User: The target is a YwqK family antitoxin from Glycomyces: MGQEELTDTSAMPRVPDDDLDVDGDQRFSYEGRRFTGIGFEENRGGGRDEIAYRDGYQHGPARTIAADGTVLVEDWYCKAFRHGVSRQFRPDGSLAAAVAYDGGTVVWRVAFDGGVATEQWALPSDAPEQESIAKTRTVYDLPPVPGPSAAASLGVH

The starting binder is a 65-residue minibinder: EMIFEIKTDKNGYQLFNKEVTKKFLKKKGVSKEVTEKVIEFFEKQKGPLYISEEQLIELAKYLEQ

Here is the predicted structure of the unmutated complex.
């Protein structure tokens, strides 16, 4: 089992969220330059939020991390859109839910208990939202979103 | 760049973004607790939303009750 994802953020510049500026086009900068790296904010209780940026926009993982280092929420962004498979974890580290976003719209979700899918939902293929979802993905060249079978595959996002 | 064009609609409303909203409400003196509730409300919405700064402030005031 290898480390195959380019989501490893350990080598990226890390700056406090308070040191980032945002402009009228929702682009983030650090010391006057479009920011590429990790913005972070420490939370009450000792945890933190970490957000990946590329060229001033959110791109890559956004994580809520507990004081003990447990990832509680992992969202994904692409070109500022919430896009990909968001995962929520229990304090013991077990998967509680996976929710897929396609250009900002939820297209499926799966809930877990004890490693077993207990509830799942997917946007019907004939739902009226499908046309606008596909248009957004095409116009902004967003990658395909994995299907519900990937919900428990933590390296697939 | 193409992604800039989707962040502001024709009426000047911007795409809802959690981090942008956090910075805006902090500048307006809204507490972190209320800010988190505003974000939670909009993150529960289906699909991308275009919102105004007025809508953020109005919801923040409502949630302070």
């Amino acid at each position: 089992m290898g480390q195959e994802e380019l989501t490893d953020t350990s080598a990226m510049p890390r700056v406090p969220d308070d040191d980032l500026d945002v402009d009228g086009d929702q682009r983030f900068s650090y010391e006057g330059r479009r920011f590429t790296g990790i913005g972070f904010e420490e939370n009450r209780g000792g945890g933190r939020d970490e957000i990946a940026y590329r060229d001033g926009y959110q791109h890559g993982p956004a994580r809520t991390i507990a004081a003990d280092g447990t990832v509680l929420v992992e969202d994904w962004y692409c070109k500022a859109f919430r896009h990909g498979v968001s995962r929520q974890f229990r304090p013991d580290g077990s998967l509680a839910a996976a929710v897929a976003y396609d250009g900002g719209t939820v297209v499926w979700r799966v809930a877990f208990d004890g490693g077993v899918a207990t509830e799942q939902w997917a946007l019907p293929s004939d739902a009226p939202e499908q046309e606008s979802i596909a248009k957004t993905r095409t116009v902004y060249d967003l990658p395909p979103v994995p299907g519900p079978s990937a919900a428990a595959s933590l390296g697939v996002h | 760049e193409m992604i800039f064009e989707i962040k502001t609609d024709k009426n000047g409303y911007q795409l809802f973004n959690k981090e942008v909203t956090k910075k805006f409400l902090k500048k307006k003196g809204v507490s972190k607790e209320v800010t988190e509730k505003v974000i939670e409300f909009f993150e529960k919405q289906k699909g991308p939303l275009y919102i105004s700064e007025e809508q953020l402030i109005e919801l923040a005031k409502y949630l302070e009750q």

Where do they meet?

Advisor: The binder's first helix lies against the target's Val22, Gln26, Phe28 and Ile51, bordered by acidic Asp17, Asp18 and Glu41. Binder loops reach the target's Gln26, Tyr57 and Gln58. All structures and binding effects here are computed from modelled interfaces, not measured.

User: Is predicted binding worse or better with K7D and L15P?

Advisor: Better, so this candidate becomes the parent sequence. Binder loop residue Pro15 keeps leucine's backbone hydrogen bond to target Gln26 and adds packing against target Phe81 and Tyr140. Proline may stiffen the loop and suit those aromatic rings. Binder Asp7 makes no lasting contact, though the pair's effects cannot be separated.

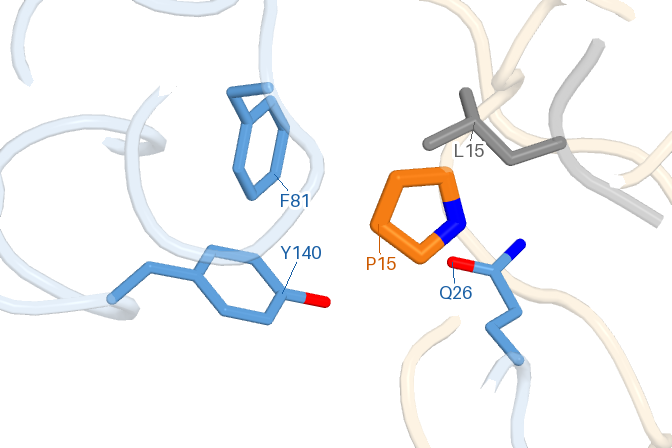
L15P beside target Gln26, Phe81 and Tyr140, with the old side chain gray, the new one orange and target residues blue. Only one of the repeated predictions is pictured each time, with dashes for its possible hydrogen bonds; some don't hold up in repeat predictions, and the text doesn't count them.

User: Is the Q14P, E19K candidate predicted to bind better, worse or the same as the parent sequence?

Advisor: Far worse. Binder Lys19, in the first helix, replaces repulsion from target Asp17 with salt bridges to Asp17 and Glu41, which looks helpful. But binder Pro14 loses glutamine's hydrogen bond to the backbone of target Gly24, and the binder shifts. Consecutive prolines may constrain the loop too much.

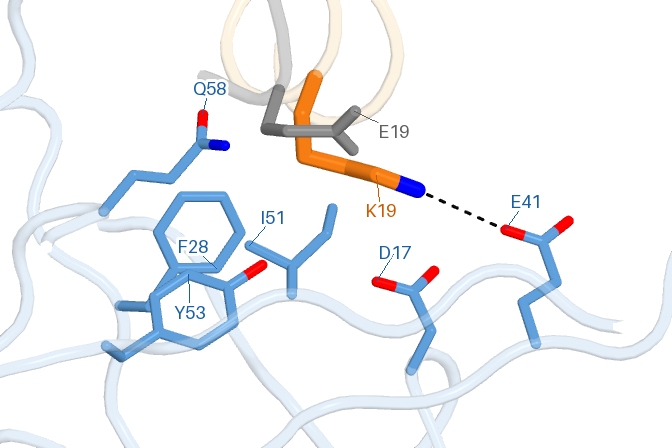
E19K with target Asp17, Phe28, Glu41 and Ile51.

User: Would T8L with Q14P be expected to bind weaker or stronger?

Advisor: Much weaker, most likely. Binder Leu8 finds target Tyr140, where threonine had no regular partner, but Pro14 only grazes target Gln26. The binder moves, and its Tyr50 loses a hydrogen bond to target Thr136. Suspicion falls on the recurring Pro14.

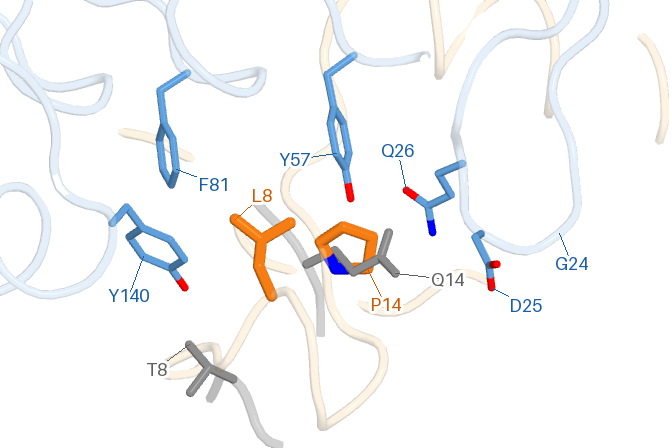
Q14P and T8L with target Gly24, Gln26 and Tyr140.

User: Do Q14P, N17T and E19K push predicted affinity up or down?

Advisor: Down. Binder Thr17 keeps asparagine's hydrogen bond to target Gln58 and packs against target Tyr77, but loses the bond to target Ala80's backbone. Binder Lys19 again pairs with the acids, while the pose changes and binder Pro15 lets go of target Gln26. The salt bridges apparently cannot offset the disturbed loop.

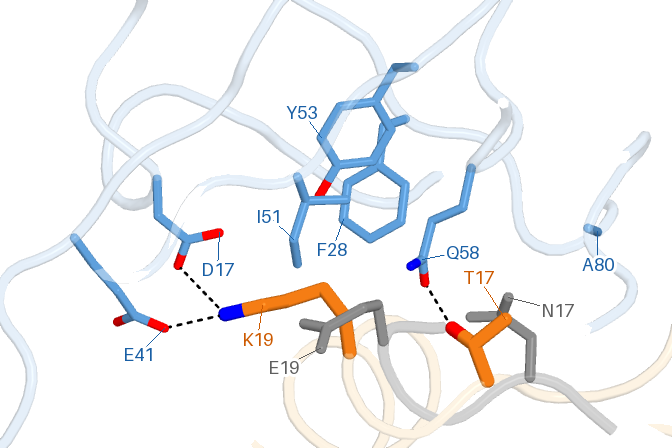
E19K and N17T with target Asp17, Glu41, Gln58 and Ala80.

User: Is modelled complex formation favoured or disfavoured by K23R and Y50L?

Advisor: Disfavoured. Binder Arg23 preserves most of lysine's contacts, including the salt bridge to target Asp17. Binder loop residue Tyr50 bonds to target Thr136 and packs against target Tyr140, whereas leucine hardly reaches Tyr140. Losing the ring seems the likelier cost.

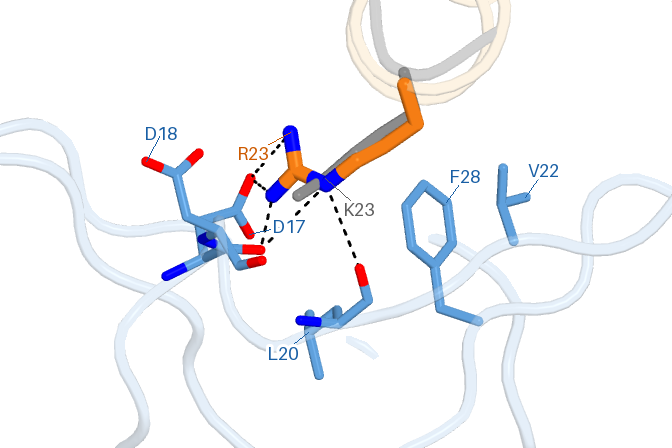
K23R with target Asp17, Leu20, Val22 and Phe28.

User: Briefly: T8L with F16I, and predicted binding?

Advisor: They impair it. Neither binder loop position has much target contact before or after. Yet the binder repositions, losing its Pro15 hydrogen bond to target Gln26 and its Lys27 salt bridge to target Asp21. The effect may come through loop shape.

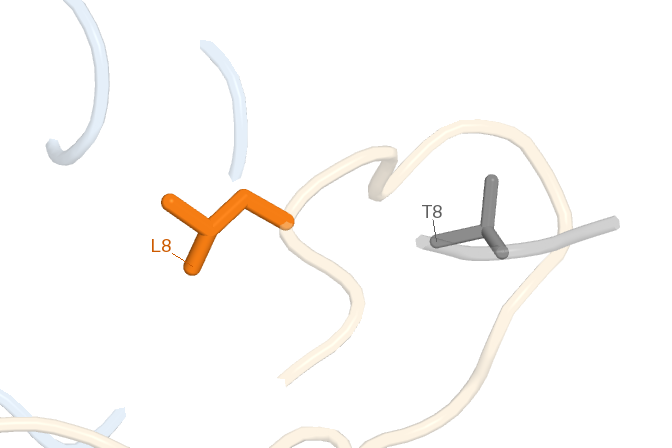
T8L, with the old binder laid onto the new pose and no target residue near enough to draw.

User: Is predicted binding worse or better with Y13L and E19K?

Advisor: Better, and both edits enter the parent sequence. Binder position 13 stays clear of the target. Lys19 turns glutamate's repulsion into salt bridges with target Asp17 and Glu41, and its hydrocarbon stretch lies against target Phe28 and Ile51. That plausibly drives the gain, although Leu13 may contribute. It also points to Pro14 as the earlier trouble.

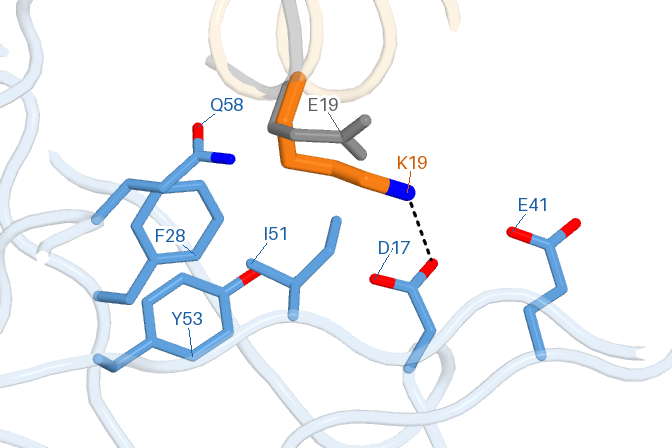
E19K among target Asp17, Phe28, Glu41 and Ile51.

User: How does F16E with K23G compare in the predictions: better, worse or the same?

Advisor: Far worse, with no reliable placement of the binder. In the parent sequence, binder Lys23 bonds to the backbone of target Asp17 and Leu20, pairs with Asp17's charge and packs against Val22 and Phe28. Glycine offers no side chain for this and tends to destabilise helices. Replacing binder Phe16, which only brushes target Ala80, with an acid may add harm.

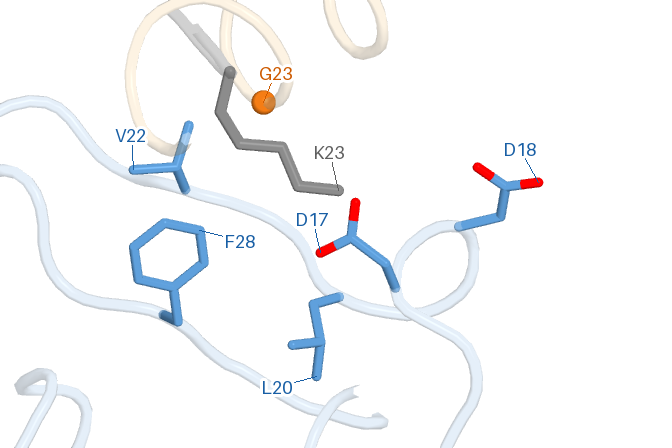
K23G with target Asp17, Leu20, Val22 and Phe28.

User: Would D7K with P15L be expected to bind weaker or stronger?

Advisor: Much weaker, most likely. Restoring these starting residues shifts the binder and breaks its Gly47 backbone bond to target Thr105. Binder Leu15 retains proline's contacts with target Gln26 and Phe81, and position 7 stays marginal, so local contacts explain little. Loop rigidity may be what matters.

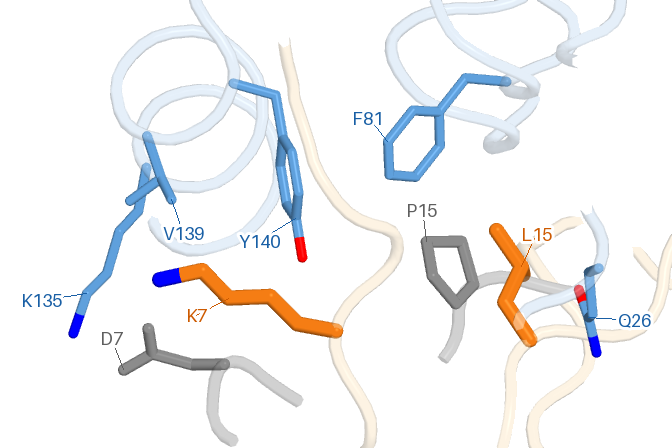
P15L and D7K with target Gln26, Phe81, Lys135 and Tyr140.

User: Do F16I, V20N and P48Q move predicted affinity up or down?

Advisor: Sharply down, and the docking becomes uncertain. Binder Val20 normally nestles against target Val22, Gln26 and Phe28, and binder Pro48 against the target helix at Ser132, Ile133 and Thr136. Polar amides probably suit both spots poorly, but Ile16 also replaces a binder ring, so blame cannot be assigned.

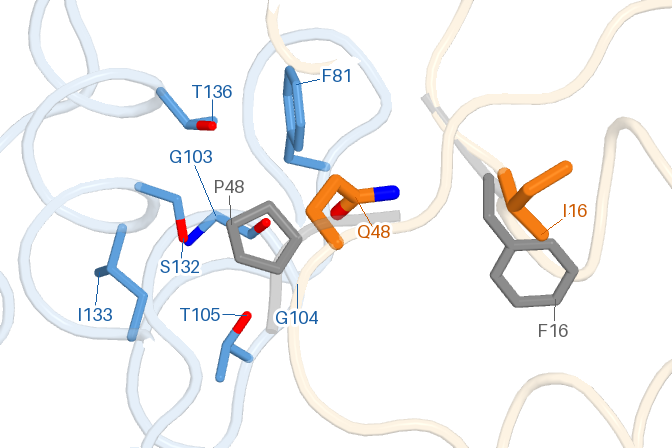
P48Q and F16I, laid onto the earlier pose, with target Phe81, Ser132, Ile133 and Thr136.

User: Is modelled complex formation favoured or disfavoured by I6N and D7N?

Advisor: Strongly disfavoured. These binder loop positions make little or no target contact in either form. Still, the binder moves, its Gly47 loses target Thr105, and its Pro48 leaves target Ser132 and Ile133. Perhaps Ile6 supports the fold, but the contacts do not establish a cause.

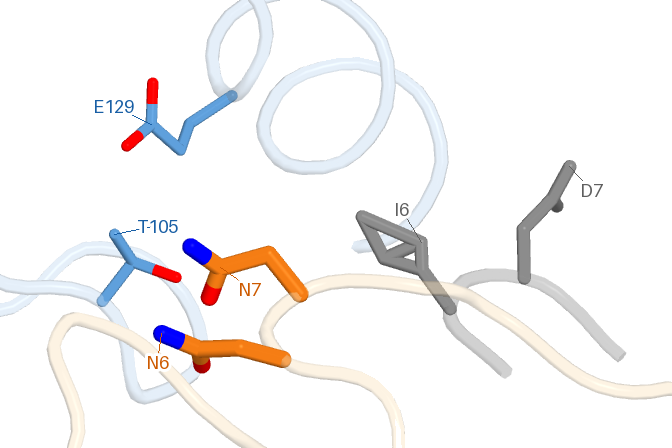
D7N and I6N with target Thr105 and Glu129, the old binder laid onto the new pose.

User: Briefly: K27V with E53F, and predicted binding?

Advisor: They impair it. Binder Val27 cannot make lysine's hydrogen bond to the backbone of target Val22. Binder Phe53, in the third helix, packs on target Gly24 and Gln26, which glutamate scarcely approached, but binder Gln14 and Pro15 lose their bonds to those residues. The ring may crowd them.

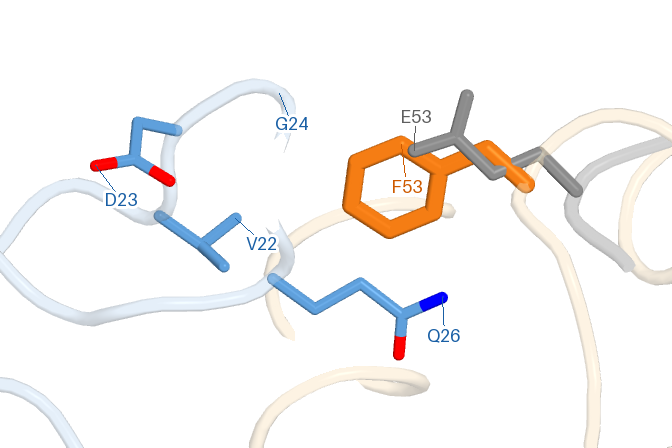
E53F with target Val22, Gly24 and Gln26.

User: Is predicted binding worse or better with I6L and D9I?

Advisor: Worse. Neither binder position holds a contact before or after, so any explanation is indirect. Binder Gln14 and Pro15 again lose their hydrogen bonds, and binder Val20 leaves target Val22, suggesting a rearranged loop.

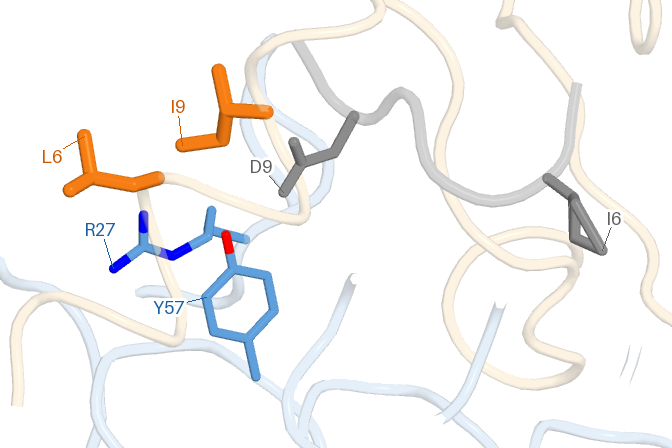
D9I and I6L with target Arg27 and Tyr57, the old binder laid onto the new pose.

User: Is K27L with E43R predicted to be better, worse or the same?

Advisor: Far worse, and no dependable binding arrangement emerges. Leucine removes binder Lys27's hydrogen bond to target Val22. In the binder's second helix, Arg43 replaces a glutamate lying near target Arg82, potentially turning weak attraction into repulsion. Either could be responsible.

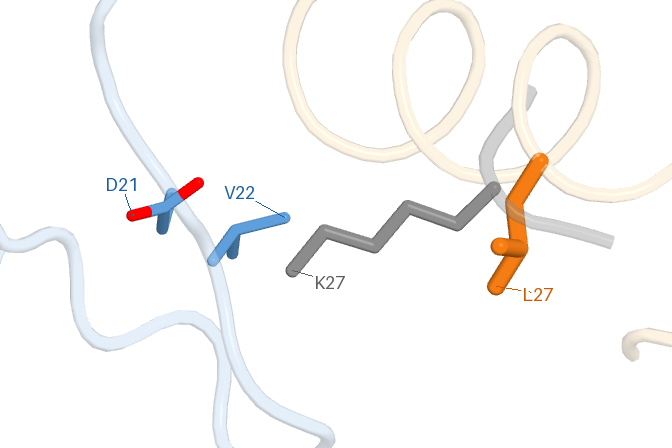
K27L beside target Asp21 and Val22.

User: Would Q14P with V20S be expected to bind weaker or stronger?

Advisor: Much weaker, most likely. Binder Pro14 trades glutamine's contacts with target Gly24, Asp25 and Gln26 for Tyr57 and Ala80. Binder Ser20 still meets target Gln26 and Phe28 but misses Val22. A small polar side chain probably covers this greasy patch less well than valine.

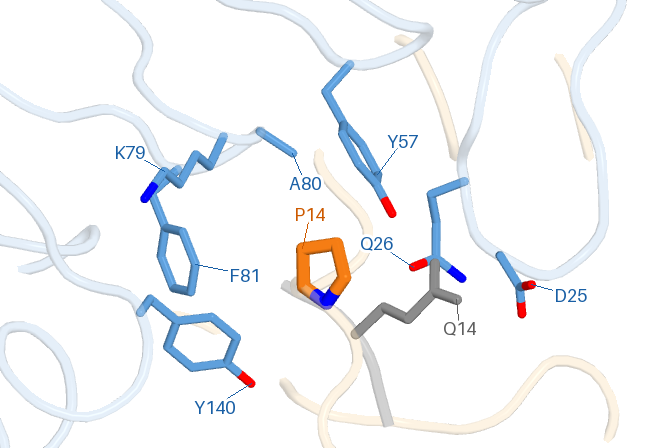
Q14P with target Asp25, Gln26, Tyr57 and Ala80, the old binder laid onto the new pose.

User: Do I6L and Y50K send predicted affinity up or down?

Advisor: Far down. As the binder shifts, its Leu6 gains packing on target Gln26, Ala80 and Phe81. Binder Lys50, however, loses tyrosine's hold on target Thr136 and Tyr140, and nearby Pro48 leaves target Ile133 and Thr136. A flexible, charged chain seems a poor substitute for the ring.

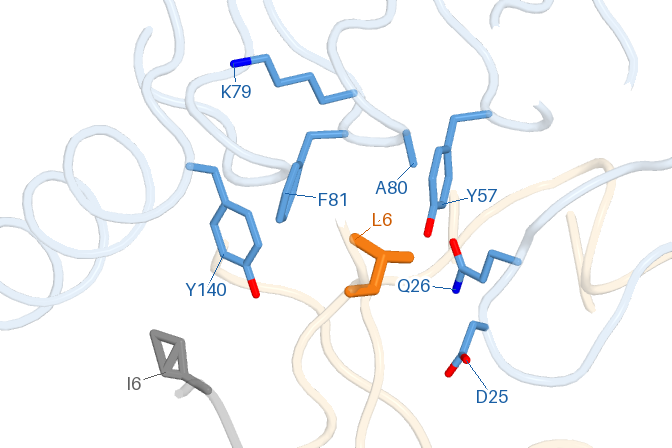
I6L with target Gln26, Ala80 and Phe81, the old binder laid onto the new pose.

User: Is modelled complex formation favoured or disfavoured by D7E, Y50E and E53D?

Advisor: Strongly disfavoured. Binder Glu50 swaps tyrosine's bond to target Thr136 for one to Tyr140, binder Asp53 gains a bond to target Gln26, and Glu7 stays peripheral. But the pose changes, and binder Gln14 and Pro15 lose their hydrogen bonds. New polar contacts may not repay placing a charge against an aromatic surface.

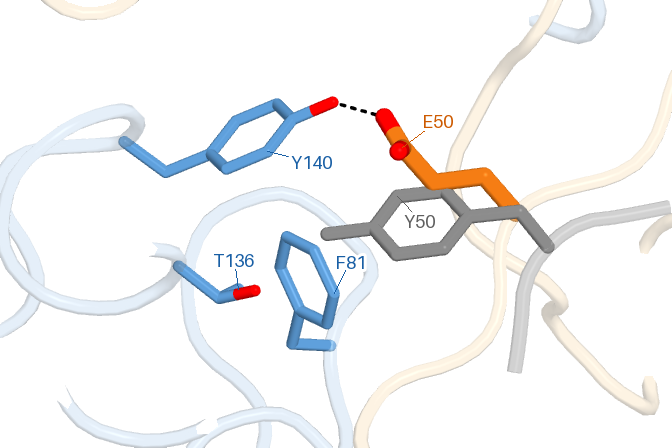
Y50E with target Phe81, Thr136 and Tyr140.

User: Briefly: F24L, F42I and Y50F, and predicted binding?

Advisor: They improve it, and all three join the parent sequence. Binder Phe50 gives up the bond to target Thr136 but packs against both Phe81 and Tyr140, suggesting the ring matters more than the hydroxyl. Binder Leu24 newly touches target Gln26, while position 42 stays out of contact. Binder Gln14 and Pro15 lose their hydrogen bonds, but binder Ile51's backbone gains one to target Gln26. No single edit can take the credit.

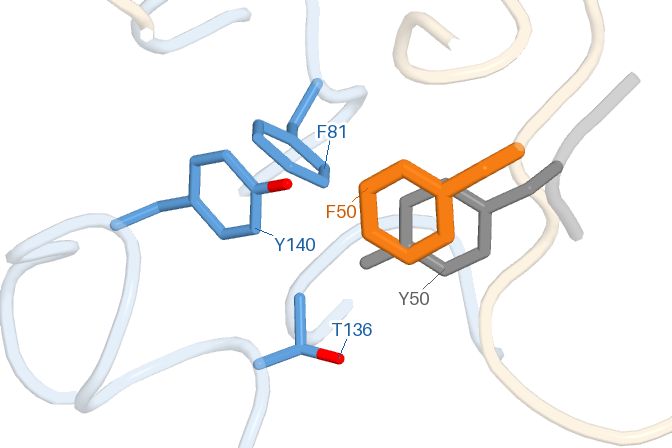
Y50F beside target Phe81, Thr136 and Tyr140.

User: Which design comes out best overall?

Advisor: That candidate, carrying K7D, Y13L, L15P, E19K, F24L, F42I and Y50F. It is predicted to bind far better than the start, with a confidently modelled interface.

Its sequence is: EMIFEIDTDKNGLQPFNKKVTKKLLKKKGVSKEVTEKVIEFIEKQKGPLFISEEQLIELAKYLEQ

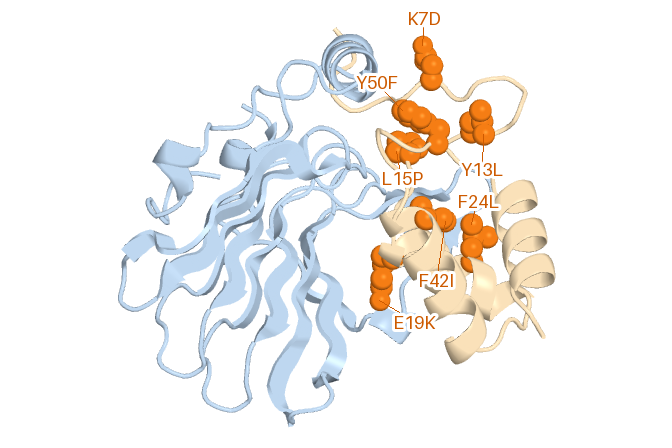
The whole final complex, with the target pale blue, the binder pale orange and side chains that differ from the start as orange spheres.

User: What does this target want from a binder?

Advisor: The predictions favour a helix presenting lysines at binder positions 19, 23 and 27 to the target's acidic Asp17, Glu41 and Asp21 and its exposed backbone. Between them, nonpolar Val20 and Leu24 cover the patch around target Gln26 and Phe28.

In the binder's loops, they favour Gln14 against target Gln26, Pro15 against Phe81, and Asn17 bonding to Gln58 and Ala80. Binder Pro48 rests on the target helix around Ile133, and an aromatic ring at position 50 meets target Phe81 and Tyr140.

They argue against proline at binder position 14, polar residues at 20, losing the positive charge at 23 or 27, and nonaromatic residues at 50. Binder Ile6 and Phe16 also seem worth keeping, even in models where they make little contact. Since every candidate combines edits, these preferences remain inferences.